User: A methionine at the very start of the chain lies in the site on this target, a non-specific protein-tyrosine kinase from an unclassified Paenibacillus.

The target sequence is: MSKLAVKTFLFTHLSPMSQIAETYRSLRNNIEYSTASQDVKTILVTSASPREGKTVTAINLATAYALAGKKTLLVDGNLRHPMLHHIFDLQNRIGFANLLTDNYEIVDVIRDTNVNGISLISAGFSERCPSDVLTSAHLGMVMNKLRAIYDIVIVDAPAVFGVTDAHLLATHCDGTLLVIDSGNVSQETALEAKAVFDKMGVRLIGAVLNNDRSVSTKKSIY

The starting minibinder is: NEEEKILKELIEDLKELAEIFKELVKAAKKYGVDLKEFEKEFKEDKEEFIEDLKEAEGDPKEMADVIVDFLLFMILKFAIKILKKKNQ

A model of the two together, with the target as the first chain:
Amino acid sequence: MSKLAVKTFLFTHLSPMSQIAETYRSLRNNIEYSTASQDVKTILVTSASPREGKTVTAINLATAYALAGKKTLLVDGNLRHPMLHHIFDLQNRIGFANLLTDNYEIVDVIRDTNVNGISLISAGFSERCPSDVLTSAHLGMVMNKLRAIYDIVIVDAPAVFGVTDAHLLATHCDGTLLVIDSGNVSQETALEAKAVFDKMGVRLIGAVLNNDRSVSTKKSIY
Amino acid sequence: NEEEKILKELIEDLKELAEIFKELVKAAKKYGVDLKEFEKEFKEDKEEFIEDLKEAEGDPKEMADVIVDFLLFMILKFAIKILKKKNQ
């Protein structure tokens, strides 16, 4: 978990005039500028490896959109290690997995986080393997329904390397945001991750550098 | 040595986390958040933390990372509870 991302979350809410609170407002603006000609409503947030700060980055990005007056949904797509319901102190009995595998309606699984009006769909529970759940024929339809209800949908996903879950989710999102722990990741590793997404036809809309000595949010420019 | 370097980094991280936690405690008092709720959540979450420490056994760098990650997770949950109160 990124110290910078957690500190940014805190100061965004408690000291909104601070320079650190500008970080994700700038990221949101850069995403909107670079995707203005396209209808990008669903953004997958992932990383190459675990512990690069993707979950808190997803929360910070959702906060930035909500503060801009956007109807914002946060989805826990990490069915293997769900965290968002823990963080928001909400139940995880039914959620995203149940929309994909069972006969639940979207309205039955949406929860108010009571933080800036952000809505949450938790990971939920299924006895099926997460990759099997994410190959459901319902995934595309569910994502399209969410896209129709919300101005922006931010999906927290597991890391890319080691499992196929992030890739399966990415094919049904309008764009992907790659989170990188800059203290441990070279420019070459970042380019390798980009190349993997390019080869799979996944649209990489930007990157976020965590634990950089300079407080900055960077959009990937290739 | 390498273990001494890891310990120094951990101590520096813990000092930074302590400063963040002090700010959260001030905010908790301002918005009337009961610290007993956080003690209960800490007790519930510590079992997974202990398992993560066992898996990191024999790797001082990984053990330090697990400790810092758990404290950051607890800080984030604490912040969310404060913000829910602030929004009421």

How should I read the mutants, each compared with its parent, the best binder so far?

Reply: Structures and binding effects alike are computed, not measured, and may be mistaken.

User: What does E41R do to the strength of the complex?

Reply: Nothing notable is predicted. In binder helix 2, arginine turns a like-charge approach to target D89 into a salt bridge, but this apparently adds little. The parent stays.

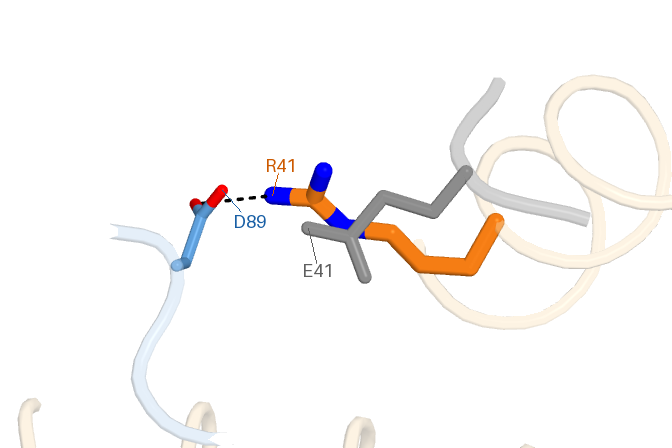
E41R near target D89, with the old side chain gray, the new one orange and target residues blue. In every panel, a dashed line is a polar contact in that particular model; the description keeps to bonds found in a majority of the models.

User: What consequence does K81Y have for binding?

Reply: Essentially none is expected, so it is not kept. The lysine in binder helix 3 only grazes target D89, and tyrosine finds no lasting partner.

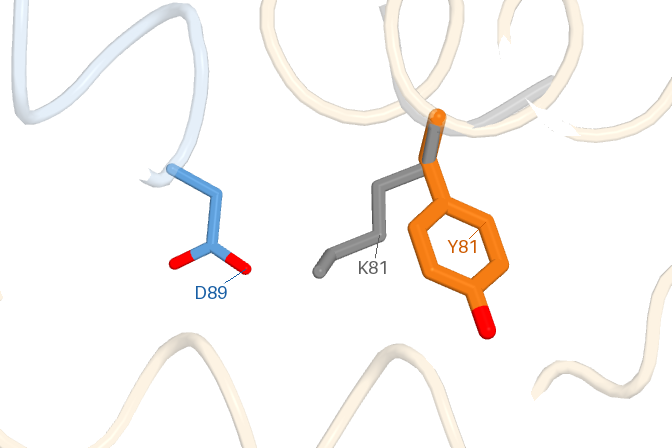
K81Y with target D89.

User: True or false: E23I would outperform the parent.

Reply: True, as modelled. The glutamate in binder helix 1 has no stable contact, whereas isoleucine rests against target F11, probably covering more nonpolar surface. This mutant becomes the parent.

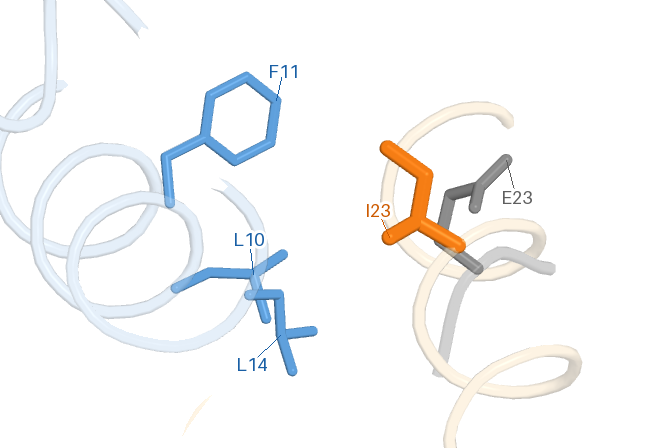
E23I with target L10, F11 and L14.

User: Is the binder worse after E16M, A27F and L72E?

Reply: Yes, it is predicted to bind far worse, and the parent stays. M16 gives up a salt bridge to target K3, while F27 still meets target L14. E72 adds backbone hydrogen bonds but puts a charge where leucine lay against target M1, K3 and V6. Burying that charge may be costly, though no substitution is isolated.

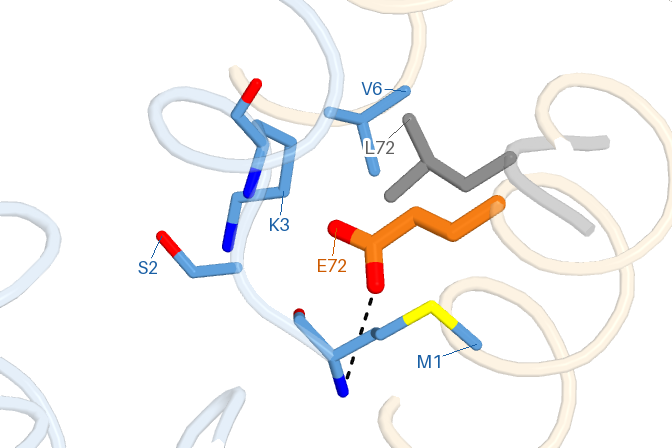
L72E with target M1, S2, K3 and V6.

User: What does L83Y do to the strength of the complex?

Reply: It greatly weakens the modelled complex and is dropped. Leucine in binder helix 3 nestles among target F9, H13 and V115. Tyrosine hydrogen-bonds to target N116 but loses F9, and binder N87 loses its bond to the target N114 backbone. The ring seems too bulky here.

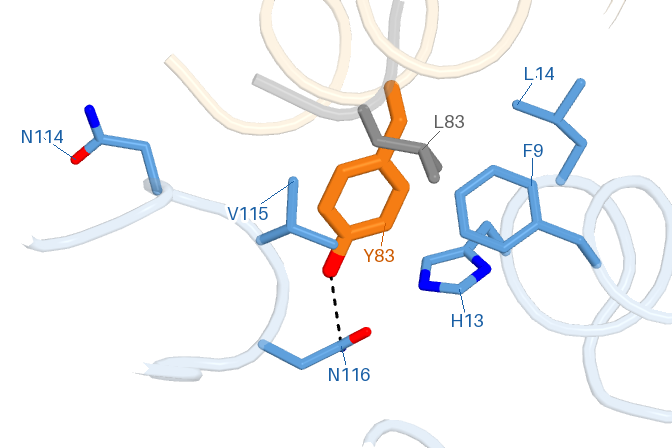
L83Y with target F9, H13, V115, N116 and neighbors.

User: How do E62M, V66Y and K84Y together affect binding?

Reply: Predicted binding becomes weaker, so none is kept. M62 loses the salt bridge to target R51, which Y66 now leans against. Y84 touches target N114 but lacks the lysine's hydrogen bond to the target F88 backbone. Either loss might contribute.

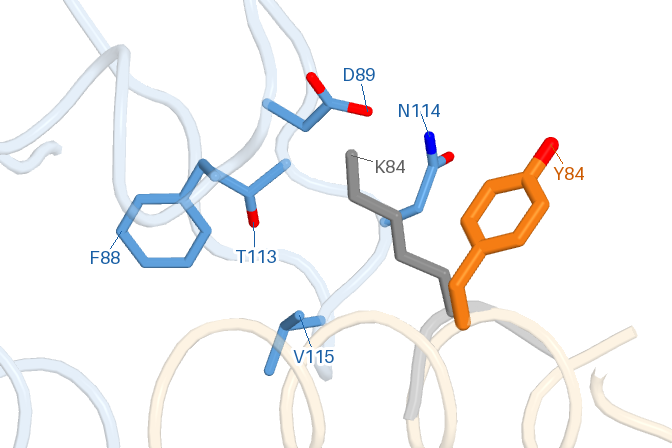
K84Y with target F88, D89, N114 and neighbors.

User: True or false: E16D with D69E and L83W would beat the parent.

Reply: False, it is expected to fall far short, and the parent stays. D16 retains the salt bridge to target K3, but E69 loses the one to target R51. W83, like tyrosine, loses target F9, and binder N87 again loses its backbone partner. That fits crowding at 83 without proving it responsible.

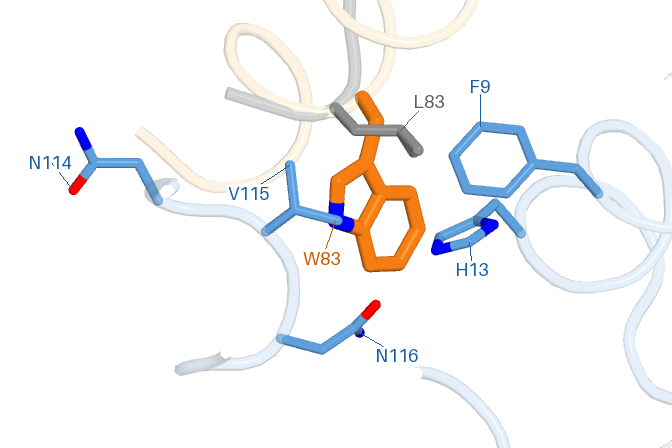
L83W with target F9, H13, V115, N116 and N114.

User: Is the binder worse after L24V and E62D?

Reply: Yes, it is predicted to bind worse, so both are dropped. V24 still touches target L10, while D62 no longer pairs with target R51. Both side chains are shorter, and their effects cannot be separated.

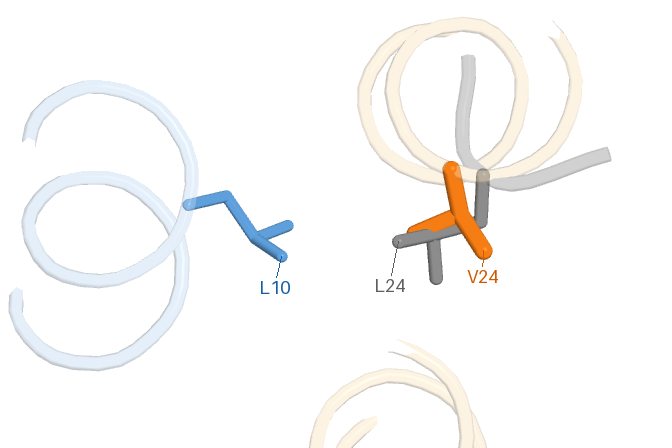
L24V with target L10.

User: What do I20M and L83I do to the strength of the complex?

Reply: They strengthen it in the prediction, giving a new parent. Binder I20 only brushes target L10, whereas the longer methionine lies against both L10 and K7. I83 preserves contact with target F9, H13 and V115. Either substitution could supply the gain.

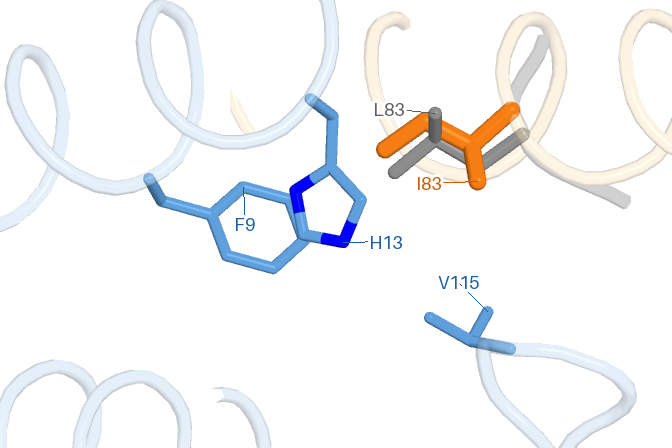
L83I with target F9, H13 and V115.

User: What consequence does N1S have for binding?

Reply: None of note is computed, and the parent stays. Neither residue at the binder's N-terminus engages the target.

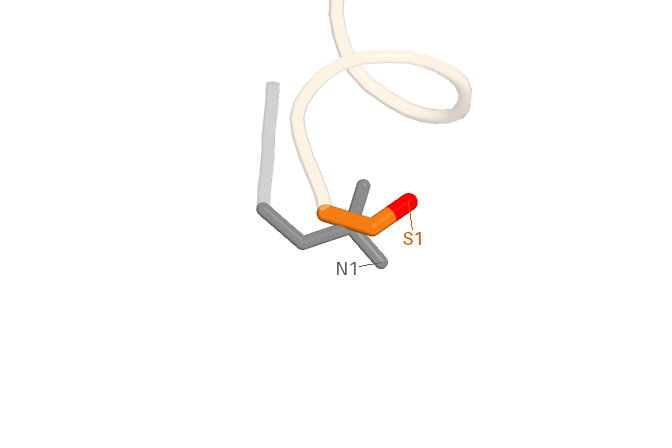
N1S, with no target residue close enough to draw.

User: True or false: N1S with P60I would outperform the parent.

Reply: False, a near tie is expected, so neither is kept. Position 60, in binder helix 3, also stays off the interface with either residue.

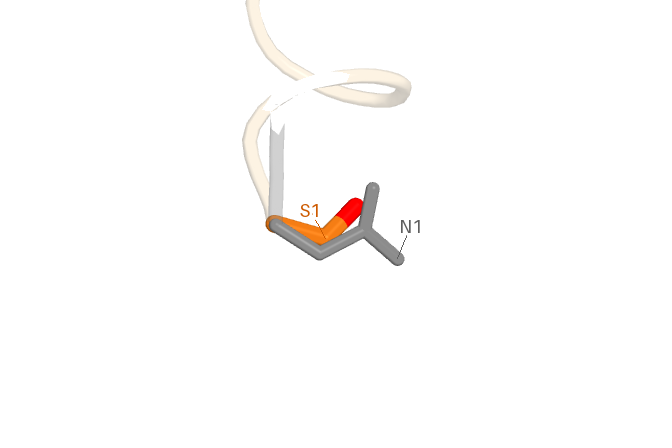
N1S, with the old binder laid onto the new pose and no target residue close enough to draw.

User: Is the binder worse after I23V, I80Y and K86H?

Reply: Yes, far worse by prediction, and the parent stays. V23 still meets target L10 and F11, but H86 loses the lysine's hydrogen bond to the target H13 backbone. Y80 leaves target F9 and bonds to the target backbone at F88 and T113, while binder K84 loses its own bond to F88. A large ring may fit poorly, though the blame could be shared.

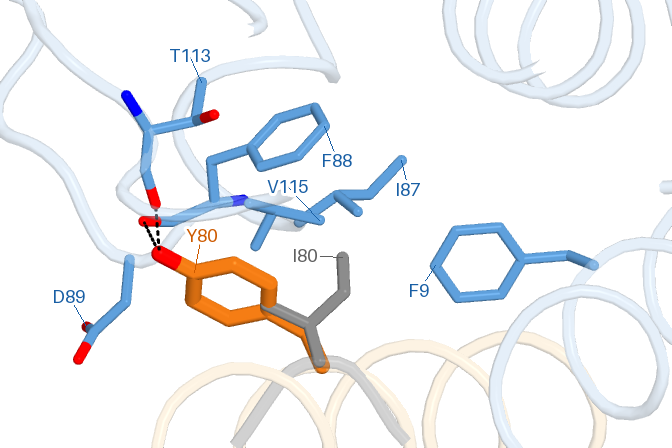
I80Y with target F9, I87, F88, T113 and neighbors.

User: What do E41D and V66A do to the strength of the complex?

Reply: Nothing notable in the model, so neither is kept. D41 no longer crowds the like charge of target D89, and binder position 66 has no lasting contact before or after.

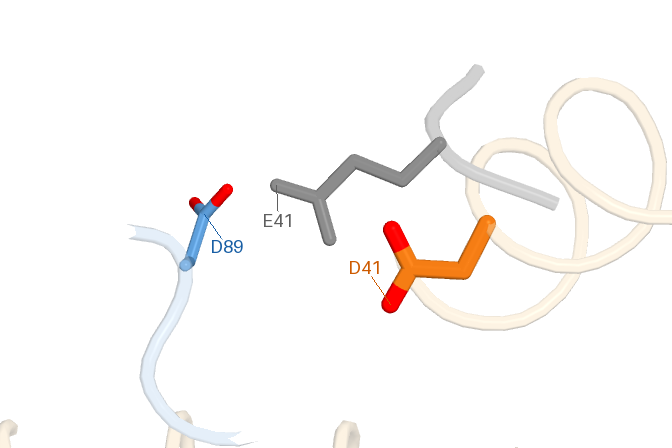
E41D with target D89.

User: What consequence do I11E and V66A have for binding?

Reply: Predicted binding is about unchanged, and the parent stays. Position 11, in binder helix 1, misses the target with either residue, as does 66.

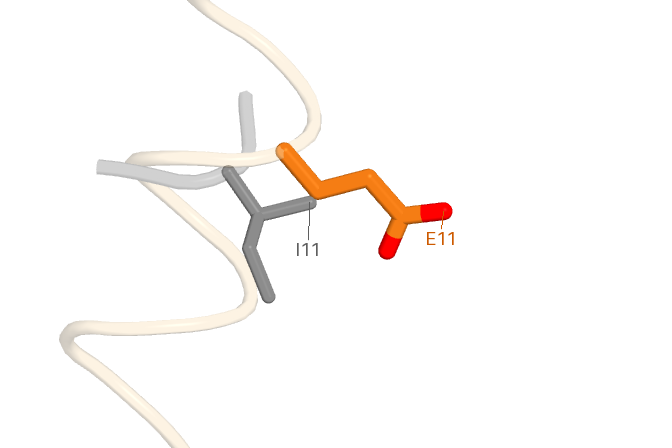
I11E, with no target residue close enough to draw.

User: True or false: E3D with E41D would beat the parent.

Reply: False, they should roughly tie in predicted binding, leaving the parent in place. Binder position 3 stays clear of the target, and easing the repulsion from target D89 again shows no benefit.

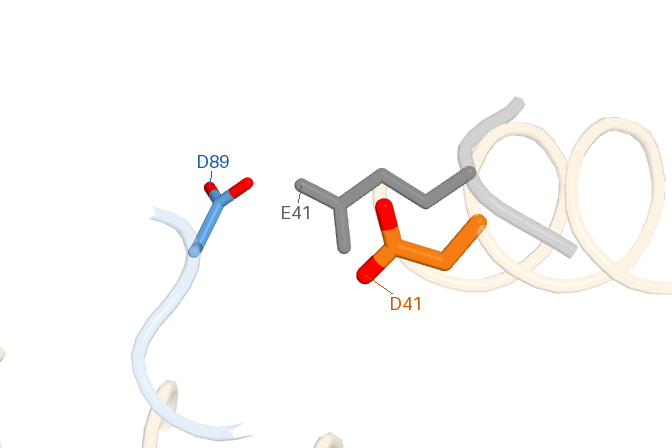
E41D beside target D89.

User: Is the binder worse after E41P, E62I and F73L?

Reply: No, it is predicted to bind better, and all are kept. P41 no longer approaches target D89, and I62 gives up the salt bridge to target R51, so that bridge appears dispensable. L73 retains target M1 but loses target M83 and H86. Meanwhile binder K40 pairs with target D89 and binder D45 meets target H86, although binder E44 now nears D89's like charge. Helix 2 may sit differently, but no single substitution can take the credit.

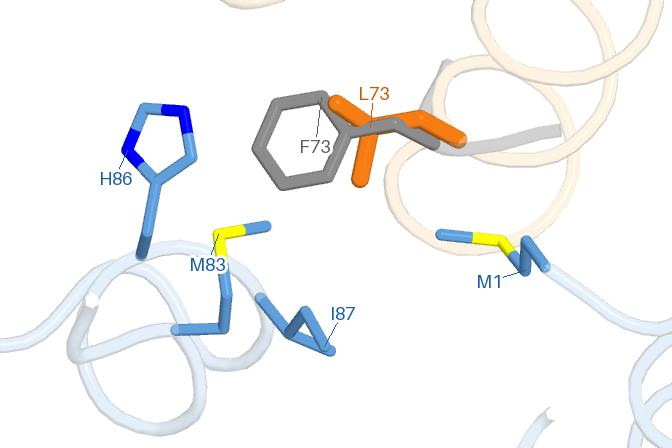
F73L with target M1, M83, H86 and I87.

User: Which design is best overall?

Reply: That last mutant, with I20M, E23I, E41P, E62I, F73L and L83I. It is predicted to bind far better than the start, with a confidently modelled interface.

Its sequence is: NEEEKILKELIEDLKELAEMFKILVKAAKKYGVDLKEFEKPFKEDKEEFIEDLKEAEGDPKIMADVIVDFLLLMILKFAIKIIKKKNQ

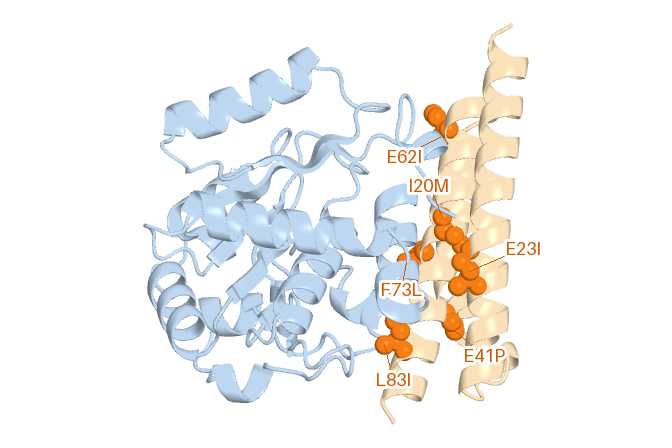
The final complex, with the target pale blue, the binder pale orange and side chains that differ from the start as orange spheres.

User: What does this target want from a binder?

Reply: The predictions favor nonpolar side chains along the target's first helix. Binder M20, I23, L24 and A27 cover target L10, F11 and L14, with isoleucine at 23 the one gain shown in isolation. Aliphatic residues at binder 72, 73, 76, 80 and 83 cover target M1, V6, F9, I87 and V115.

Around this core, the favored design pairs binder acids at 13 and 16 with target K3, and at 69 with target R51. Binder K84, K86 and N87 hydrogen-bond to the target backbone.

The predictions argue against large aromatics at binder 83 and, less certainly because other substitutions came along, against tyrosine at 80 or a charge at 72. Tuning the charge at 41 alone, or changing positions off the interface, offers little predicted gain.